Tuning a nanobody against a DUF1508 domain-containing protein

The surface this nanobody covers on its target, a DUF1508 domain-containing protein, is a patch of beta strands and neighbouring loops, where aromatic and aliphatic side chains lie among charged ones. The binder meets it mostly through CDR3, with help from CDR1, CDR2 and the framework. All structures and outcomes here come from computation, not experiment.

Target sequence: MINTDDTLRCTQGNDFYTEGKIYKVGRIVNNKHFQILTDNNTDHWYATLDDKGIYVSFDSEVADTKRACFEKINELSNDC

Starting nanobody: EVQLLESGGGLVQPGGSLRLSCAASGRPVSELILAWFRQAPGKERELVSEIDDDGDISYADSVKGRFTISRDNSKNTLYLQMNSLKPEDTAVYYCNALLIVGDKIKEYWGQGTLVTVSS

The two are predicted to dock like this:
């Protein structure tokens, strides 16, 4: 379950998200879609959560960059 | 492909009422997740109310019981009825629409309408 202000680790970066960095969850749209804020919480893109994980994808019309992938910090912290 | 045009803002005394409208084009409002946001001077934009694509409605705690979000599918228009207005409600109000296309979301904004609540 993803909630506003949760933190996610970027596992695959792109022009907007840097691999290894921590990002904050913003607006929750539904159980599948939510915002991930960018650096300094200045902007956002909408992520999808499904059986492929947590990722942000783009239309080429909006941005010419690859998708970014994320994982929950709480799950990673528990594994350590 | 979705365009949003807000109207209905203005100057109103505390305790007064206003109804904001957001006329949509390009897609039926029944296919959109629709919301009202507001931004007061010097503050971050905040979610006020939302109707999702299943018709479920939510409100920010600060407006519950005073504001009512609705939509009219035949006029392709989103509304915000604002009652018992307070000076803290002063802000530019924005219409927001999300369109889910496959595994992606497209986000659309209107230009905003100013609401000033002042004695």
């Amino acid at each position: 379950m993803i909630n506003t202000d949760d933190t996610l680790r970027c596992t695959q970066g792109n022009d907007f998200y840097t691999e290894g960095k921590i990002y904050k969850v913003g607006r929750i749209v539904n159980n599948k879609h939510f915002q991930i804020l960018t650096d300094n919480n200045t902007d956002h893109w909408y992520a999808t959560l499904d059986d492929k994980g947590i990722y942000v994808s783009f239309d080429s019309e909006v941005a010419d960059t690859k998708r970014a992938c994320f994982e929950k910090i709480n799950e990673l912290s528990n594994d350590c | 492909e979705v365009q949003l045009l807000e109207s209905g803002g203005g100057l109103v005394q505390p305790g007064g009422s206003l109804r904001l409208s957001c006329a949509a084009s390009g897609r039926p409002v029944s296919e959109l997740i629709l919301a009202w946001f507001r931004q007061a001077p010097g503050k971050e934009r905040e979610l006020v109310s939302e109707i999702d694509d299943d018709g479920d409605i939510s409100y920010a705690d600060s407006v519950k019981g005073r504001f009512t979000i609705s939509r009219d599918n035949s006029k392709n228009t989103l509304y915000l009825q604002m009652n018992s207005l307070k000076p803290e409600d002063t802000a530019v109000y924005y219409c927001n629409a999300l369109l889910i296309v496959g595994d992606k979301i497209k986000e659309y904004w209107g230009q905003g309408t100013l609401v000033t609540v002042s004695s």

Numbering is sequential along each chain and follows no antibody scheme. Each step makes one or two substitutions in the incumbent, the best design so far, and is compared with it.

What does Leu98Glu do in CDR3? It ranks worse. The leucine lies against the target's Arg27, Val29 and Tyr46, while the glutamate variant cannot be docked with confidence. Even with an arginine nearby, a carboxylate is probably costly to bury beside valine and tyrosine.

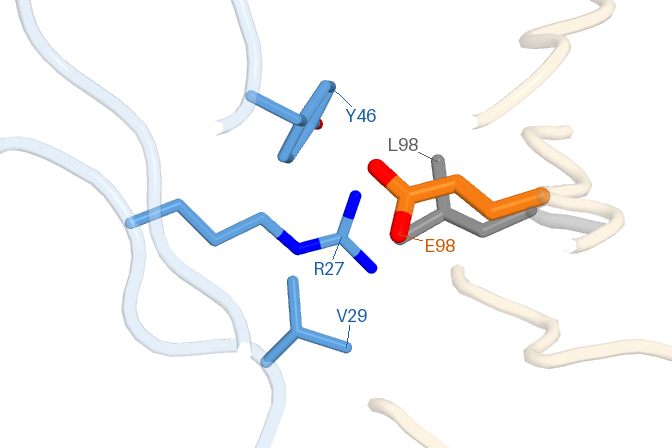
Leu98Glu overlaid on the incumbent's pose, with the old side chain gray, the new one orange and target residues Arg27, Val29 and Tyr46 blue. These views use one predicted model apiece and draw its polar contacts as dashes; the text counts only contacts that most of the models share.

How does Ala35Thr in CDR1 fare together with Asn96Arg in CDR3? The predicted effect is negative. Ala35 only grazes the target's Arg27 and Asn96 hydrogen-bonds to it, but the variant has no reliable placement. One arginine may repel the other, though the threonine could also be responsible.

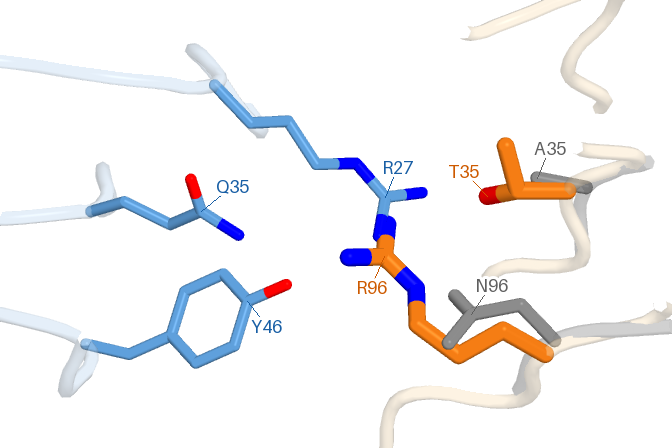
Ala35Thr and Asn96Arg overlaid on the incumbent's pose, with target Arg27, Gln35 and Tyr46.

What about Ile105Lys, further along CDR3? This underperforms in silico. The isoleucine rests on the target's His33 and Tyr46, and with lysine the complex becomes uncertain. A flexible, charged chain plausibly covers those rings less well than a compact hydrophobic one.

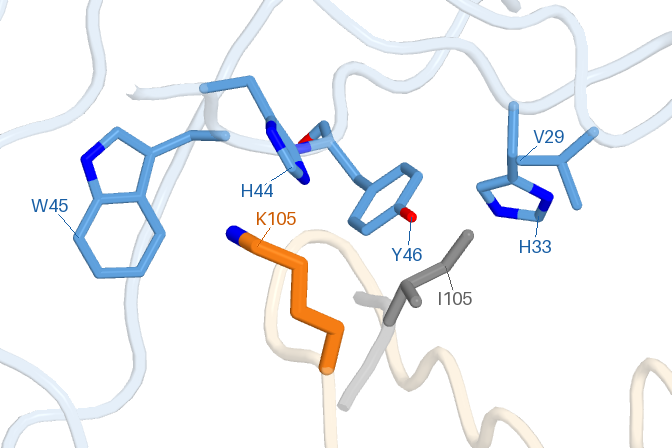
Ile105Lys with target Val29, His33, His44 and Tyr46.

How does Leu98Phe compare? It ranks worse, and no dependable pose replaces the leucine's contacts with target Arg27, Val29 and Tyr46. Phenylalanine is hydrophobic too, so the site seems to care about size and shape as well as polarity.

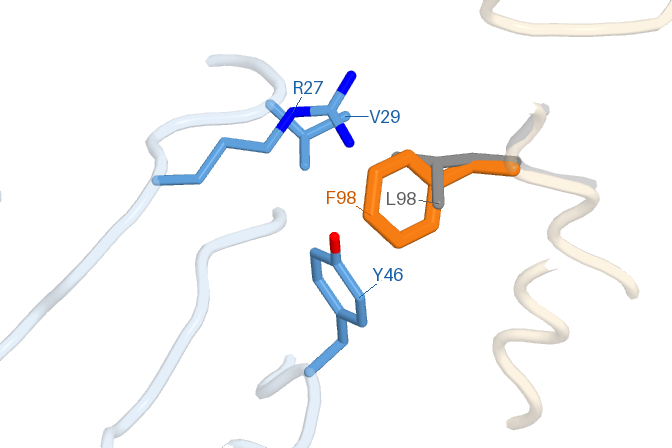
Leu98Phe overlaid on the incumbent's pose, with target Arg27, Val29 and Tyr46.

What happens with Ile105Tyr? The predicted effect is negative. Tyrosine could in principle stack with the target's His33 and Tyr46, where the isoleucine sits, but the variant finds no convincing arrangement. Like lysine, it may be too long and too polar for the space.

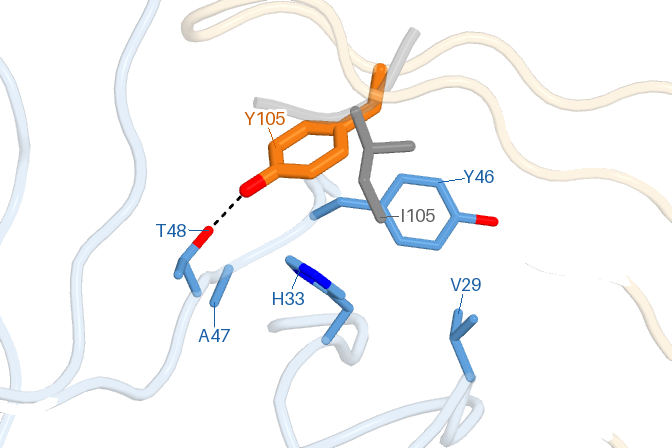
Ile105Tyr with target Val29, His33, Tyr46 and Thr48.

Where do Asn96Asp and Glu107Phe, both in CDR3, take the design? The pair underperforms in silico, and its position on the target is unresolved. In the incumbent, Asn96 hydrogen-bonds to the target's Arg27, while Glu107 forms a salt bridge with that arginine, hydrogen-bonds to His44 and Tyr46, and leans on the tyrosine. Phenylalanine cannot supply those polar links, a likely cost, although the aspartate's share is unknown.

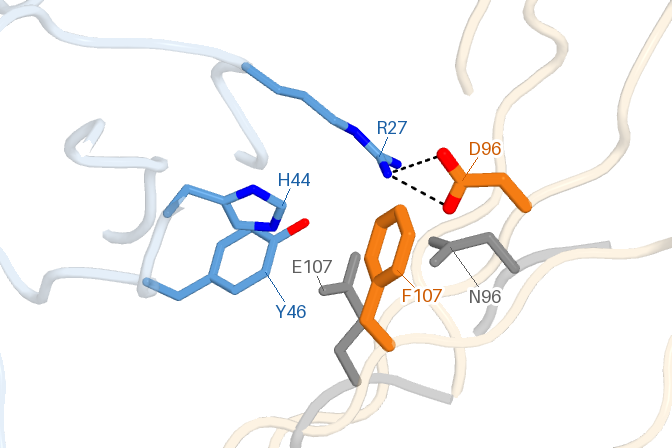
Asn96Asp and Glu107Phe with target Arg27, His44 and Tyr46.

What does Ile33His do in the binder's CDR1? It ranks better and joins the incumbent. Old and new side chains both touch the target's Val29, and the binder's Asp103 picks up packing against target Thr48. These small differences do not clearly explain the gain.

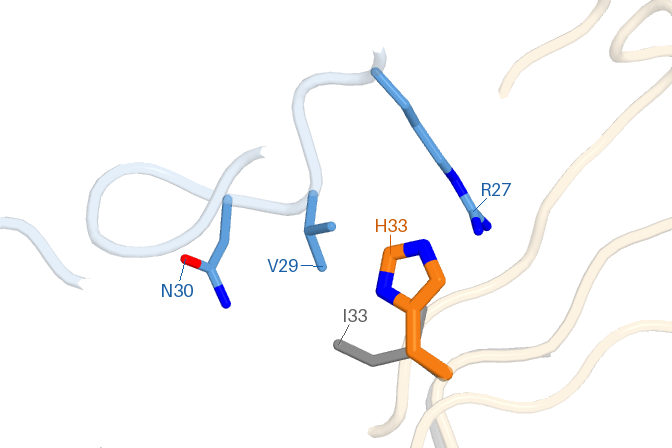
Ile33His with target Arg27, Val29 and Asn30.

How does Asp56Gly in CDR2 combine with Lys106Arg in CDR3? The pair outperforms the incumbent in silico by a wide margin, and both are kept. Position 56 has no lasting target contact either way. Lys106, bridged to target Asp59 in the starting model, only brushes Asp59 and Glu61 in the incumbent, whereas arginine forms a salt bridge with Asp59. Its broad guanidinium group should suit this acidic loop, but the glycine may contribute too.

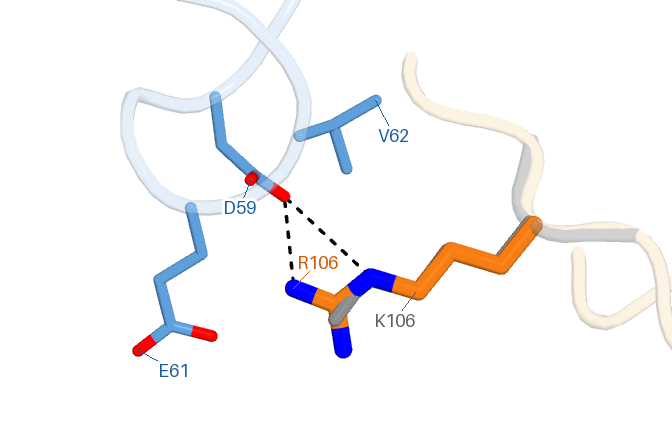
Lys106Arg with target Asp59, Glu61 and Val62.

What follows from Lys104Ile in CDR3? The predicted effect is positive, and the substitution is carried forward. Lysine lies along the target's Phe58 and Asp59 without a salt bridge; isoleucine settles on Ser57 and Phe58, and the binder's Arg106 now reaches target Val62. A hydrophobic side chain appears to make better use of the phenylalanine.

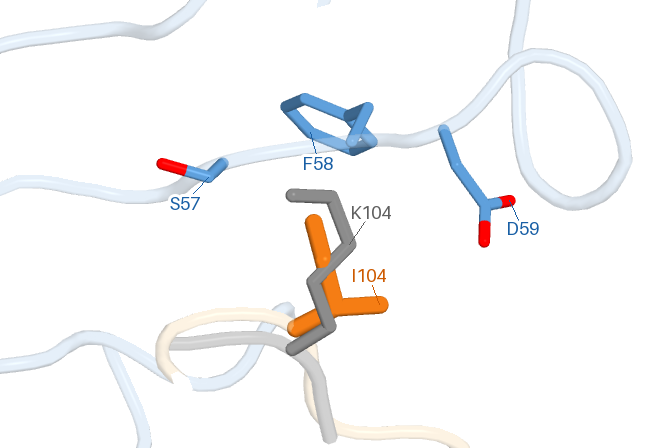
Lys104Ile with target Ser57, Phe58 and Asp59.

What if Asp52Asn in CDR2 accompanies Asp103Asn in CDR3? The variant ranks worse. Neither residue at position 52 steadily touches the target. Asn103 keeps the aspartate's packing against target Thr48 and Tyr55, but loses its hydrogen bond to Ser57 and salt bridge with Arg67. That missing charge is the likelier cause, though it is not tested alone.

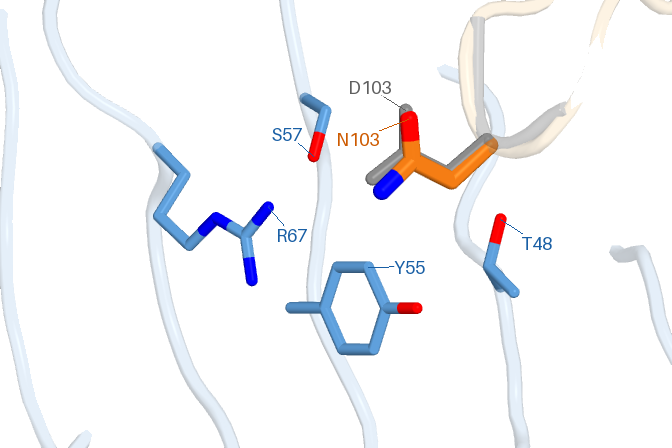
Asp103Asn with target Thr48, Tyr55, Ser57 and Arg67.

How does CDR3 respond to Ile100Ser? The predicted effect is strongly negative. Isoleucine presses against the target's His33, which serine hardly reaches. The binder's Asp103 also trades its Thr48 packing and Ser57 hydrogen bond for a backbone hydrogen bond to Thr48 and a salt bridge with target Lys52, close to the like-charged Asp50. Binder Arg106 loses Val62 as well, so Ile100 may brace the whole loop.

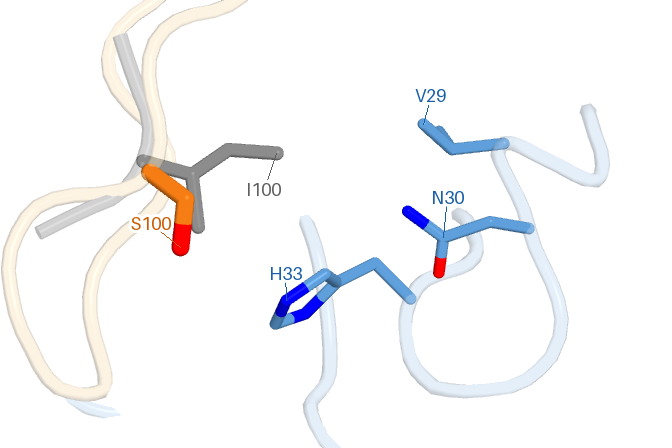
Ile100Ser with target Val29, Asn30 and His33.

What comes of pairing Leu98Arg with Arg106Tyr? The design ranks far worse and yields no trustworthy complex. In the incumbent, Leu98 covers target Val29 and Tyr46, while Arg106 forms salt bridges with Asp59 and Glu61 and packs against Glu61 and Val62. The pair puts charge on a hydrophobic patch and removes it from an acidic one, and either could account for the drop.

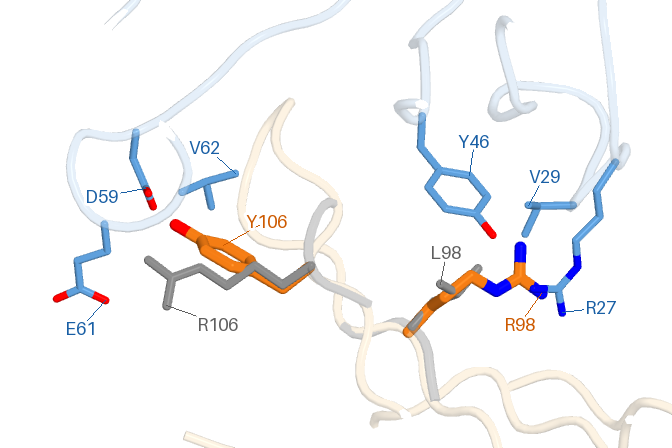
Leu98Arg and Arg106Tyr overlaid on the incumbent's pose, with target Arg27, Val29, Tyr46, Asp59, Glu61 and Val62.

What is the effect of Val101Ile in CDR3? It ranks about the same, so valine stays. Neither side chain holds a contact with the target, leaving the extra carbon little to do. The binder's Ile104 gains a touch on target Asp59, without evident benefit.

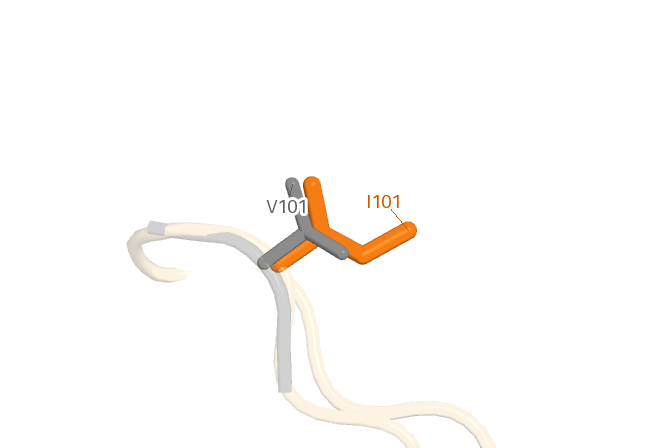
Val101Ile, with no target residue near enough to draw.

How do Asp54Glu in CDR2 and Ile105Val in CDR3 perform? The predicted effect is roughly neutral, and neither is kept. Position 54 makes no regular target contact in either form, and valine preserves the isoleucine's packing on target His33 and Tyr46. Binder Asp103 gains a backbone hydrogen bond to Thr48, while Arg106 loses Val62. Position 105 seems to accept a smaller branched hydrophobe, unlike lysine or tyrosine.

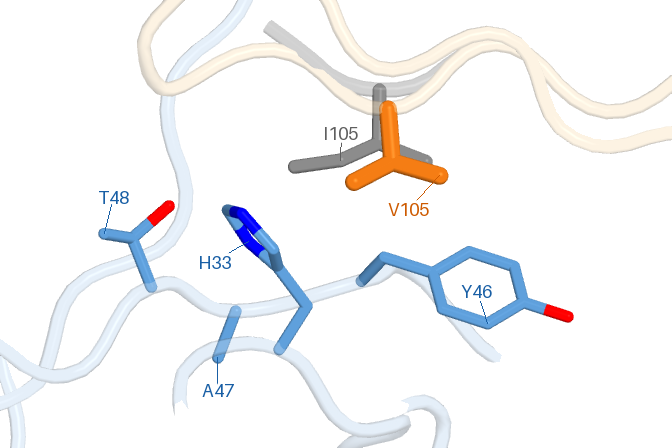
Ile105Val with target His33, Tyr46, Ala47 and Thr48.

What happens when His33Ile and Arg106Lys restore two of the binder's starting residues? The variant underperforms badly in silico. Position 33 still touches target Val29. Lysine keeps the salt bridge with Asp59 but loses the arginine's hold on Glu61 and Val62. New contacts, from binder Asp103 to target Thr48 and Ile104 to Asp59, do not compensate. Since Gly56 and Ile104 remain, the histidine, the arginine or both evidently matter.

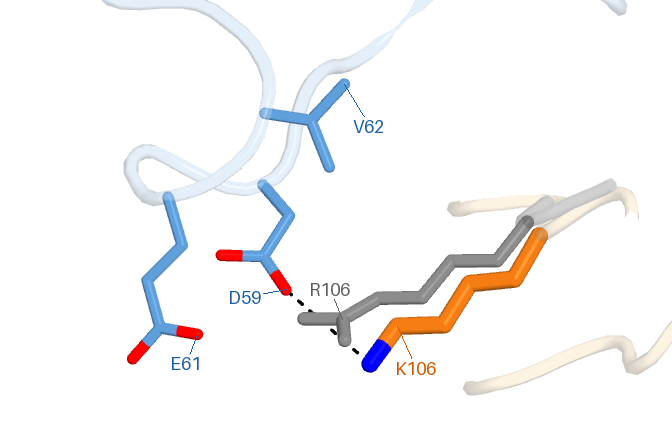
Arg106Lys with target Asp59, Glu61 and Val62.

What does Glu107Ile do by itself? It ranks far worse, with no credible pose. Isoleucine can reproduce neither the glutamate's salt bridge to target Arg27 nor its hydrogen bonds to His44 and Tyr46. This single substitution suggests that the polar network is central, consistent with the earlier variant carrying phenylalanine here.

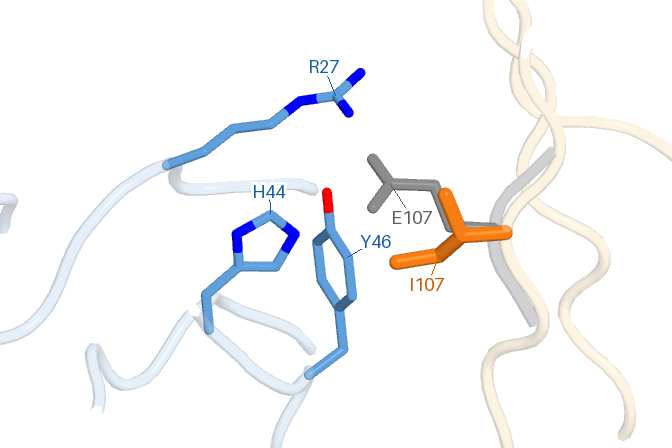
Glu107Ile overlaid on the incumbent's pose, with target Arg27, His44 and Tyr46.

The best design overall carries Ile33His, Asp56Gly, Lys104Ile and Lys106Arg. It ranks far better than the starting nanobody, and its interface is predicted with confidence.

Final nanobody: EVQLLESGGGLVQPGGSLRLSCAASGRPVSELHLAWFRQAPGKERELVSEIDDDGGISYADSVKGRFTISRDNSKNTLYLQMNSLKPEDTAVYYCNALLIVGDIIREYWGQGTLVTVSS

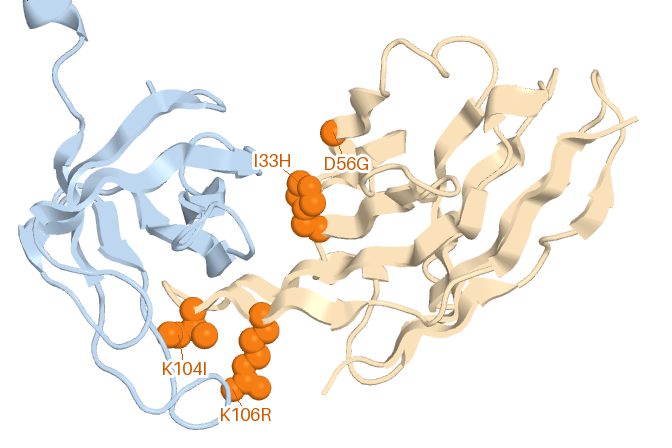
The final complex, with the target pale blue, the binder pale orange and side chains that differ from the start as orange spheres.

On this target, the predictions favor a hydrophobic CDR3 centre surrounded by matched charges. The centre is Leu98 on the target's Val29 and Tyr46, Ile100 on His33, isoleucine or valine at 105 on His33 and Tyr46, and Ile104 on Ser57 and Phe58. In CDR1, histidine is preferred to isoleucine at binder position 33, beside target Val29.

Among the charges, the models favor Glu107 facing target Arg27, His44 and Tyr46. The binder's Asn96, Glu50 and framework Phe37 also meet Arg27, though the latter two are never varied. On evidence from paired substitutions, Arg106 suits the target's acidic Asp59 and Glu61, and Asp103 suits Ser57 and Arg67. The predictions argue against charged or aromatic residues at 98 and 105, shrinking Ile100 to serine, and replacing Glu107 with a hydrophobe.